Designing a minibinder against the Fepc protein from Pasteurellaceae

Target sequence: MEQLKALTPKQTCIVVIHHLSLAYRFCDEVILLKNGEIIAAGETQAVLNPQNLAKGFGIRAEMDQENKEIIKINKL

Starting binder sequence: MRMIEILENPNEKNGRPYRIFLVFESGKEELIAERPSKDAPGFSHPTAIYLPPDQKLRILRVYDYETGELISEYPL

Predicted starting complex, target first:
Amino acid sequence: MEQLKALTPKQTCIVVIHHLSLAYRFCDEVILLKNGEIIAAGETQAVLNPQNLAKGFGIRAEMDQENKEIIKINKL
Amino acid sequence: MRMIEILENPNEKNGRPYRIFLVFESGKEELIAERPSKDAPGFSHPTAIYLPPDQKLRILRVYDYETGELISEYPL
Repeated sequence: MEQLKALTPKQTCIVVIHHLSLAYRFCDEVILLKNGEIIAAGETQAVLNPQNLAKGFGIRAEMDQENKEIIKINKL
Repeated sequence: MRMIEILENPNEKNGRPYRIFLVFESGKEELIAERPSKDAPGFSHPTAIYLPPDQKLRILRVYDYETGELISEYPL
């Protein structure tokens, strides 16, 4: 992830990682899909919030925005 | 670098089959991910797509796999 960012000062990289903590920590933007529909998109911390994670993933998540970490995840 | 994650719940069952395209300002469309049946595990394995600085993204589109109907889109 960090090597990719260092390689390209103006490049866009589209990733499909399916790893929530990695997306939260490393991505600038997220496009959140459910059943092919985009239910939220934009800046990562605006998209990956407790409400959207509950709606899209059925989880309760605690976030540390300053350190870009998901601290805790529980199934709802 | 602008890093964008396309994120879905990989455990979604009975999800709608779809294809995801990147649409460029040139008019080119590039298939980047698909879920070909509701029985497939979401769209696949991790991938990264690096775009040269001279290829400007316009929009992301999600199409129904079976009908070709546009499900959703997001300006990039």

All structures and outcomes here are computed predictions, and none has been checked by experiment.

1. Problem: Binder Asp54 makes no stable contact, and Glu73 grazes target Ile38. Determine whether predicted binding rises after changing Asp54 to Glu and Glu73 to Trp. Solution: Yes, it rises, and this becomes the working design. Neither position gains a contact, so the benefit may be indirect: binder Leu7 and Leu57 now reach target Leu48 and Ile14, respectively.

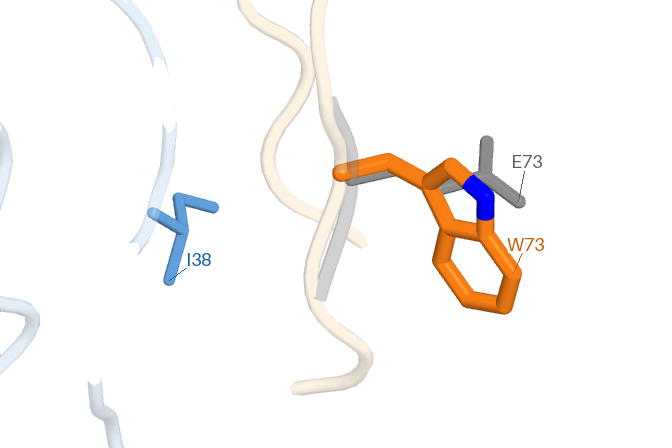
Glu73 to Trp beside target Ile38, with the old side chain gray, the new orange and the target blue. In every panel, a dashed line is a polar contact in that particular model; the text counts only contacts that most of the models share.

2. Problem: Binder Glu5 lies against target Val15, Ile17, Ala23 and Cys27, while Ile49 pairs backbones with target Ile14. What is the net effect of Glu5 to Trp and Ile49 to Gln? Solution: A large loss in predicted binding. Gln49 keeps the pairing. Trp5 reaches target Leu22 but loses a hydrogen bond to target His18, and its bulk may crowd the site.

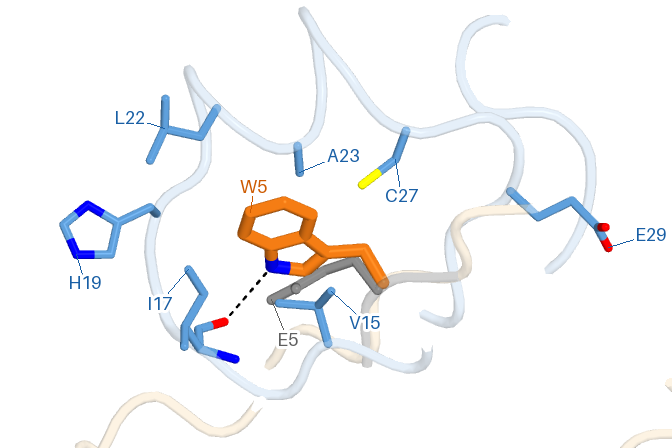
Glu5 to Trp among target Ile17, Leu22, Ala23 and Cys27.

3. Problem: Binder Arg2 forms a salt bridge with target Glu29, and Met3 touches target Val15 and Cys27. Do Arg2 to Lys and Met3 to Glu tighten binding? Solution: No, predicted binding is far weaker. No reliable pose emerges, so contacts cannot explain the loss, though Glu3 might be repelled by target Asp28 and Glu29.

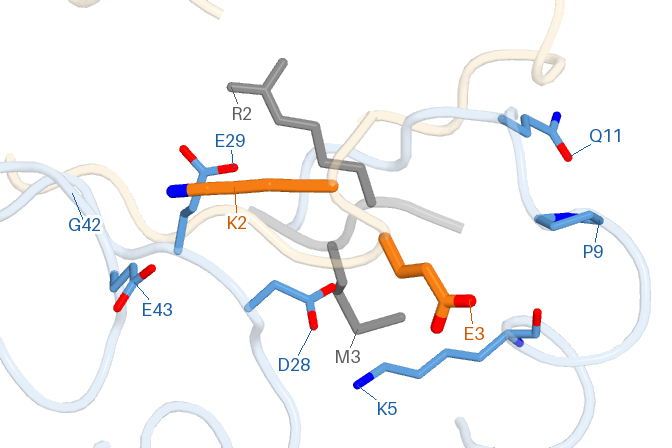
Arg2 to Lys and Met3 to Glu, overlaid on the earlier pose near target Asp28 and Glu29.

4. Problem: Binder Glu5 hydrogen-bonds to the target backbone at Ile17 and His18, and Glu8 touches target His18 and Leu33. What happens to affinity with Glu5 to Ala and Glu8 to Tyr? Solution: Predicted affinity rises, and both substitutions join the working design. Ala5 fits against target Ile17 and Cys27. Tyr8 covers target Val16 through His18, and binder residues 6 and 8 gain backbone bonds to target Ile17. Removing charge from nonpolar surroundings and extending the strand pairing may both help.

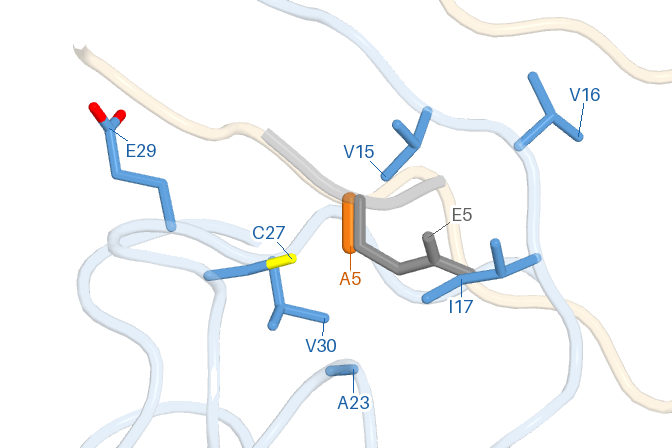
Glu5 to Ala among target Val15, Ile17 and Cys27.

5. Problem: Binder Tyr8 covers target Val16 through His18, and Glu12 meets target Lys34 and Asn35. Binder Ser72 hydrogen-bonds to target Ile38, which Trp73 grazes. Is binding up, down or flat after Tyr8 to Leu, Glu12 to Trp, Ser72 to Tyr and Trp73 to Tyr? Solution: Sharply down, in the prediction. Leu8 stops packing against target Ile17 and His18, and positions 12 and 72 lose their hydrogen bonds. Any of these could contribute.

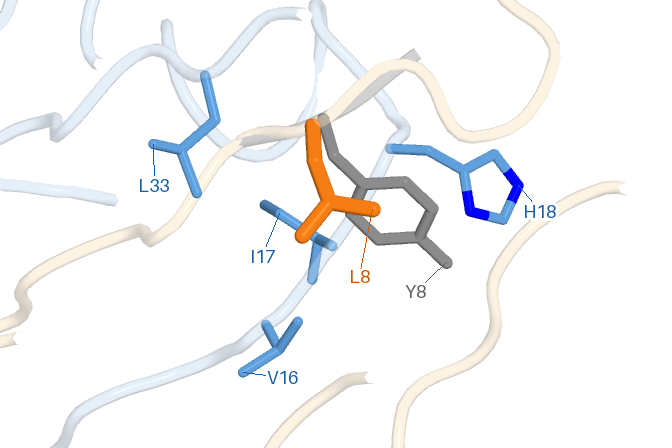
Tyr8 to Leu near target Val16, Ile17, His18 and Leu33.

6. Problem: Binder Ala5 touches target Ile17 and Cys27, while Leu7 fills a target pocket including Leu20, Val30 and Phe57. Binder Gly15 grazes target Asn35, and Val62 meets target Gly36 and Ile38. Can you say whether Ala5 to Val, Leu7 to Val, Gly15 to His and Val62 to His improve attachment? Solution: No, modelled attachment is much poorer. Val5 touches more of the target, but Val7 loses target Ile17, His18, Leu20 and Ala23, suggesting an underfilled pocket.

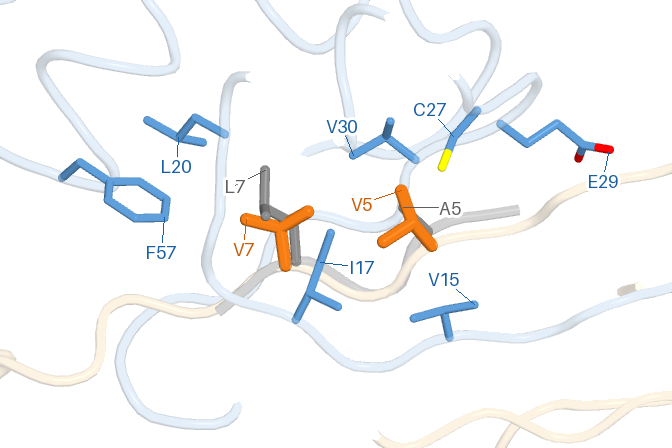
Leu7 to Val and Ala5 to Val near target Ile17, Leu20, Val30 and Phe57.

7. Problem: Binder Ile4 touches target Ile14, Glu29 and Ile31, and binder Leu22 also meets Ile14. Determine whether binding rises after Ile4 to Arg and Leu22 to Met. Solution: No, predicted binding falls. Arg4 forms a salt bridge with target Glu29 but leaves both isoleucines, and Met22 only brushes target Ile14. The charge pair apparently cannot repay the lost hydrophobic packing.

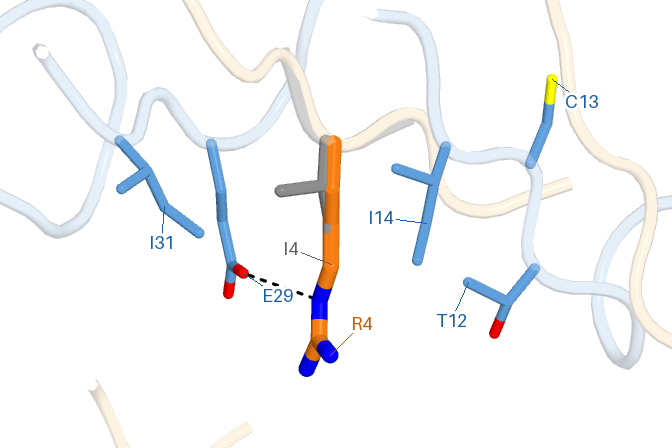
Ile4 to Arg near target Ile14, Glu29 and Ile31.

8. Problem: Binder Leu51 and Ser72 hydrogen-bond to target Thr12 and Ile38, respectively. Binder Pro53 touches target Pro9 and Lys10, and Tyr74 meets target Ile31 and Ala41. What is the net effect of Leu51 to Phe, Pro53 to Asp, Ser72 to Gln and Tyr74 to Phe? Solution: A net loss in computed binding. Gln72 and Phe74 preserve most contacts, so the likelier costs are the backbone bond lost at 51 and the packing lost at 53.

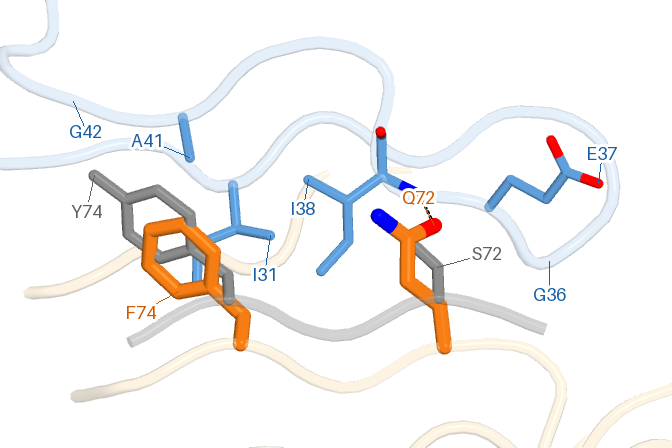
Tyr74 to Phe and Ser72 to Gln near target Ile31, Ile38 and Ala41.

9. Problem: Binder Tyr8 reaches target His18, Val62 and Ser72 meet target Ile38, and Tyr74 touches target Ile31 and Ala41. Do Tyr8 to Phe, Val62 to Asn, Ser72 to Met and Tyr74 to Ile tighten binding? Solution: No, predicted binding is much looser. All those contacts disappear, which probably outweighs Asn62's new hydrogen bond to target Gly36 and Ile74's contact with target Ile38.

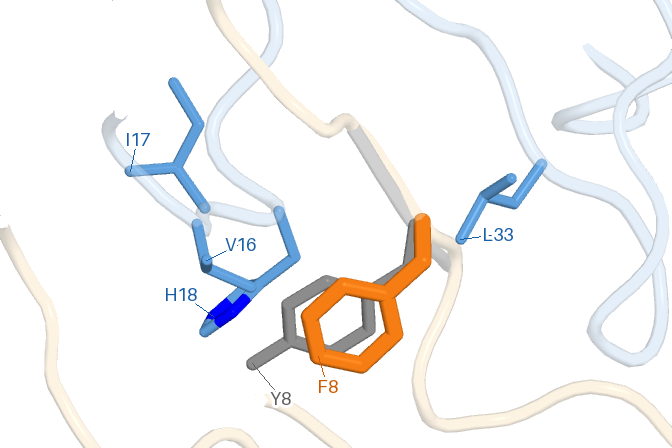
Tyr8 to Phe near target Val16, Ile17, His18 and Leu33.

10. Problem: Binder Met1 and Tyr50 touch target Cys13, Arg2 pairs with target Glu29, and Pro46 skims target Val16. What happens to affinity with Met1 to Asn, Arg2 to Phe, Pro46 to Val and Tyr50 to Thr? Solution: Predicted affinity holds about steady, and the working design stands. Phe2 loses the salt bridge but keeps its backbone bonds, while Asn1 hydrogen-bonds to target Gln11. The bridge seems dispensable or compensated.

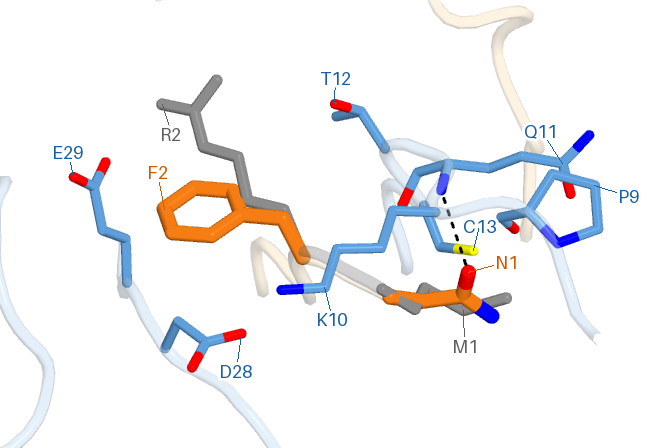
Arg2 to Phe and Met1 to Asn near target Gln11, Cys13 and Glu29.

11. Problem: Binder Ala5 sits against target Ile17 and Cys27, and Pro53 against target Pro9 and Lys10. Is binding up, down or flat after Ala5 to Phe and Pro53 to Lys? Solution: Predicted binding is down. Phe5 adds target Val15, Leu22 and Ala23, while Lys53 only skims target Lys10. Crowding at 5 or lost packing at 53 could be responsible.

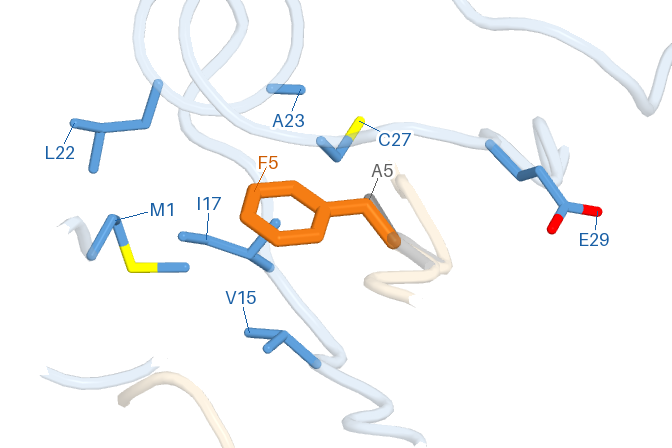
Ala5 to Phe among target Val15, Ile17, Leu22 and Ala23.

12. Problem: Binder Ala48 brushes target Cys13 through Val15, and Leu57 touches target Ile14. Can you say whether Ala48 to Tyr and Leu57 to Met improve attachment? Solution: No, modelled attachment is about as before, and neither is kept. Tyr48 settles against target Cys13 and Val15 while Met57 loses contact, so the effects may cancel.

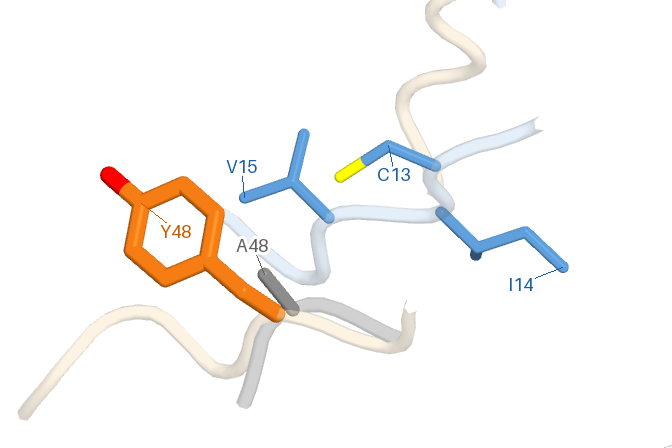
Ala48 to Tyr beside target Cys13, Ile14 and Val15.

13. Problem: Binder Tyr50 rests on target Cys13, and Pro52 grazes target Gln11. Determine whether binding rises after Tyr50 to Met and Pro52 to Lys. Solution: No, predicted binding stays roughly flat, leaving the working design unchanged. Lys52 makes no lasting contact, and Met50 touches target Gln11 and Cys13, suggesting that position 50 needs no ring.

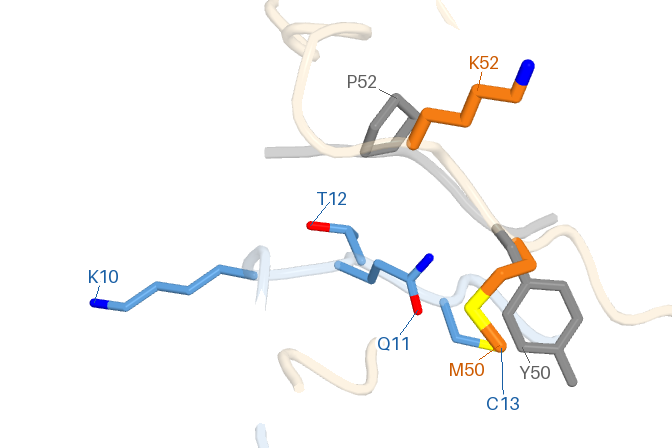
Tyr50 to Met and Pro52 to Lys near target Gln11 and Cys13.

14. Problem: Binder Ile4 and Ile6 both touch target Ile14, Leu7 occupies the pocket around target Val30, and Gly15 grazes target Asn35. What is the net effect of Ile4 to Asn, Ile6 to Phe, Leu7 to Trp and Gly15 to Asn? Solution: A large predicted loss in binding. Trp7 and Asn15 add hydrogen bonds, but Trp7 loses target Ile17, Ala23 and Val30, and Asn4 loses target Glu29 and Ile31. Poorer hydrophobic fit is a plausible cause.

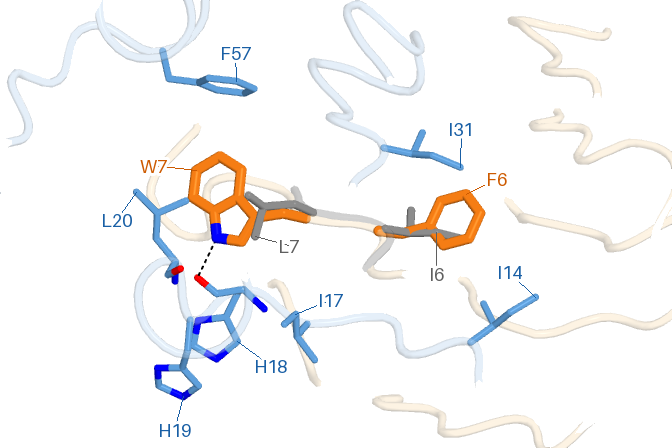
Leu7 to Trp and Ile6 to Phe near target Ile14, His18, Leu20 and Phe57.

15. Problem: Binder Ile6 touches target Ile14, Val16 and Leu33, and Pro10 meets target His18. Binder Glu12 and Ser72 hydrogen-bond to target Asn35 and Ile38, respectively. Do Ile6 to Val, Pro10 to Gln, Glu12 to Phe and Ser72 to Glu tighten binding? Solution: No, computed binding weakens. Val6 loses target Ile14. Gln10 gains a hydrogen bond to target His18, perhaps too little to replace those lost at 12 and 72.

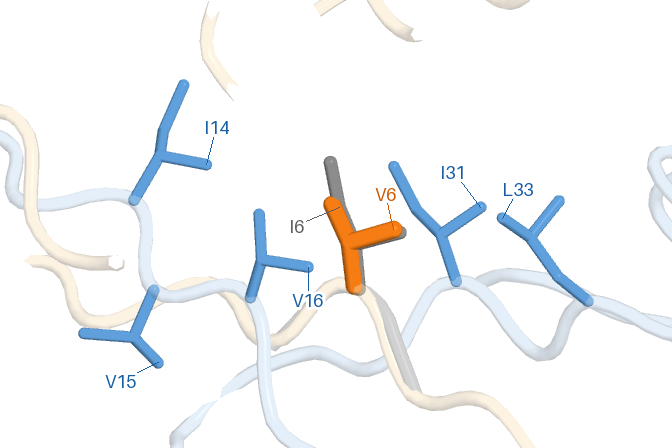
Ile6 to Val near target Ile14, Val16 and Leu33.

16. Problem: Binder Met3 touches target Cys13 and Cys27, and Tyr8 covers target Val16 through His18. Binder Leu22 meets target Ile14, and Ser72 hydrogen-bonds to target Ile38. What happens to affinity with Met3 to Phe, Tyr8 to Trp, Leu22 to Ile and Ser72 to Val? Solution: Predicted affinity falls. Phe3 keeps the same partners, so the cost may lie elsewhere: Trp8 leaves target Val16, Ile22 scarcely reaches target Ile14, and Val72 loses the hydrogen bond.

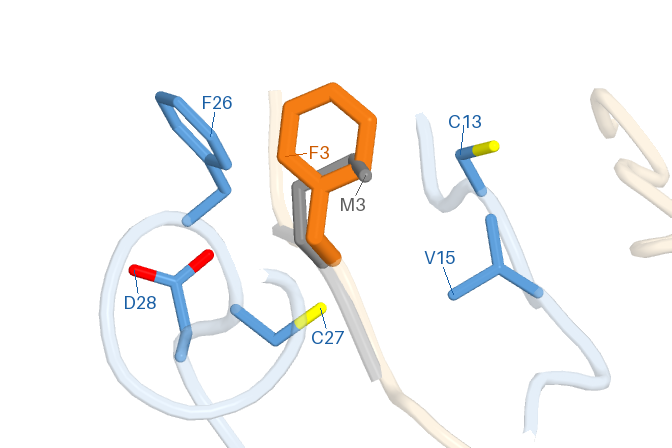
Met3 to Phe near target Cys13, Phe26 and Cys27.

17. Problem: Binder Ile6 and Ile49 contact target Ile14, Tyr18 touches target Leu33, Asn35 and Gly36, and Tyr50 meets target Cys13. Is binding up, down or flat after Ile6 to Val, Tyr18 to Val, Ile49 to Val and Tyr50 to Ile? Solution: Predicted binding is up, and all four enter the working design. Val6 and Val18 shed contacts, but binder Phe43 now reaches target Leu33, and binder His45 hydrogen-bonds to target Val16. Smaller side chains may let that loop settle against the target.

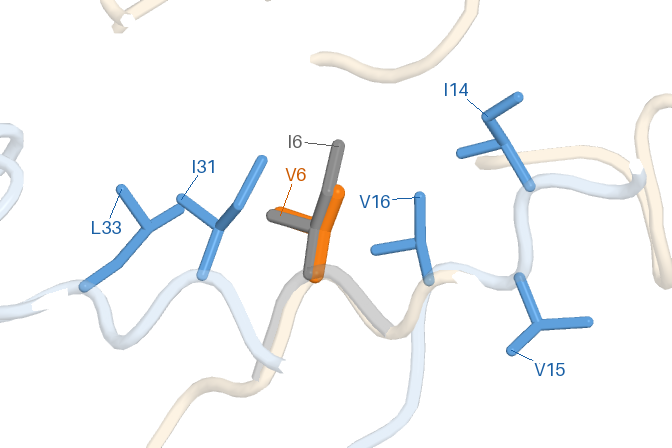
Ile6 to Val beside target Ile14, Val16 and Leu33.

18. Problem: Binder Glu12 and Arg16 hydrogen-bond to target Asn35, Ala33 touches target Val16, and Ile50 meets target Cys13. Can you say whether Glu12 to Arg, Arg16 to Phe, Ala33 to Lys and Ile50 to Val improve attachment? Solution: No, modelled attachment is poorer. Lys33 and Val50 keep their partners, but both bonds to target Asn35 vanish, as do the recently gained contacts of binder Phe43 and His45. Either loss could matter.

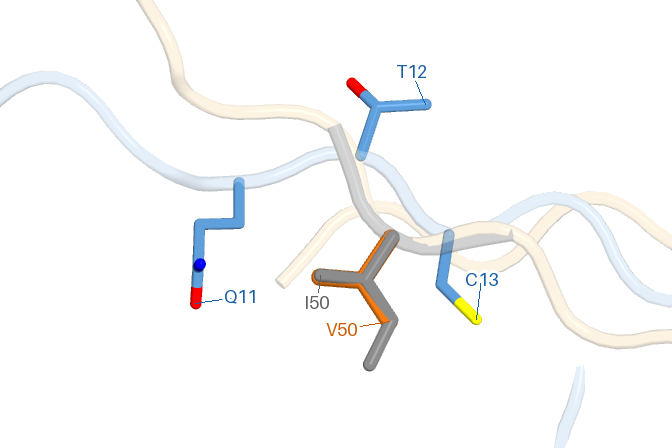
Ile50 to Val near target Gln11, Thr12 and Cys13.

The best overall is design 17, which also carries the substitutions of designs 1 and 4 and is predicted to bind far better than the starting binder.

Final sequence: MRMIAVLYNPNEKNGRPVRIFLVFESGKEELIAERPSKDAPGFSHPTAVILPPEQKLRILRVYDYETGELISWYPL

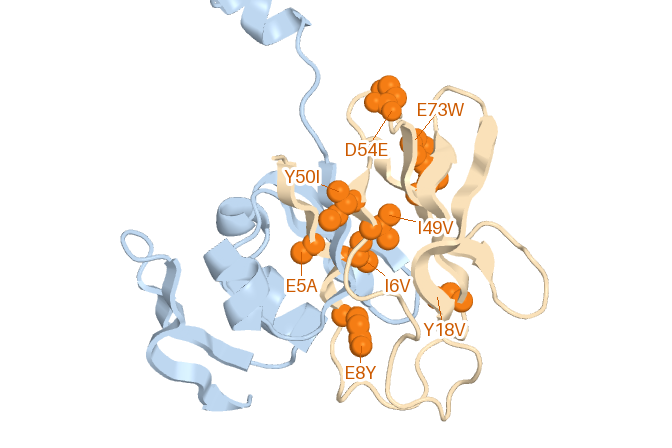
The final complex, with the target pale blue, the binder pale orange and side chains that differ from the start as orange spheres.

The predictions favor a binder whose first strand, residues 2 to 8, pairs backbones with two target segments, Gln11 to Ile17 and Asp28 to Leu33. That strand does best with hydrophobic Met3 and Ile4, small Ala5, branched Val or Ile at 6, pocket-filling Leu7, and Tyr8 against target His18.

Around this core, the predictions favor backbone pairing at binder positions 49 and 51, packing by Pro53, Val62 and Tyr74, and hydrogen bonds from Glu12, Arg16, His45 and Ser72. Positions 1, 2 and 50 appear tolerant. Designs fare worse with charge at 3, polar residues at 4, larger side chains replacing Ala5, or replacements for Leu7, Tyr8 or Ser72. Because the substitutions always come in groups, each of these preferences remains an inference.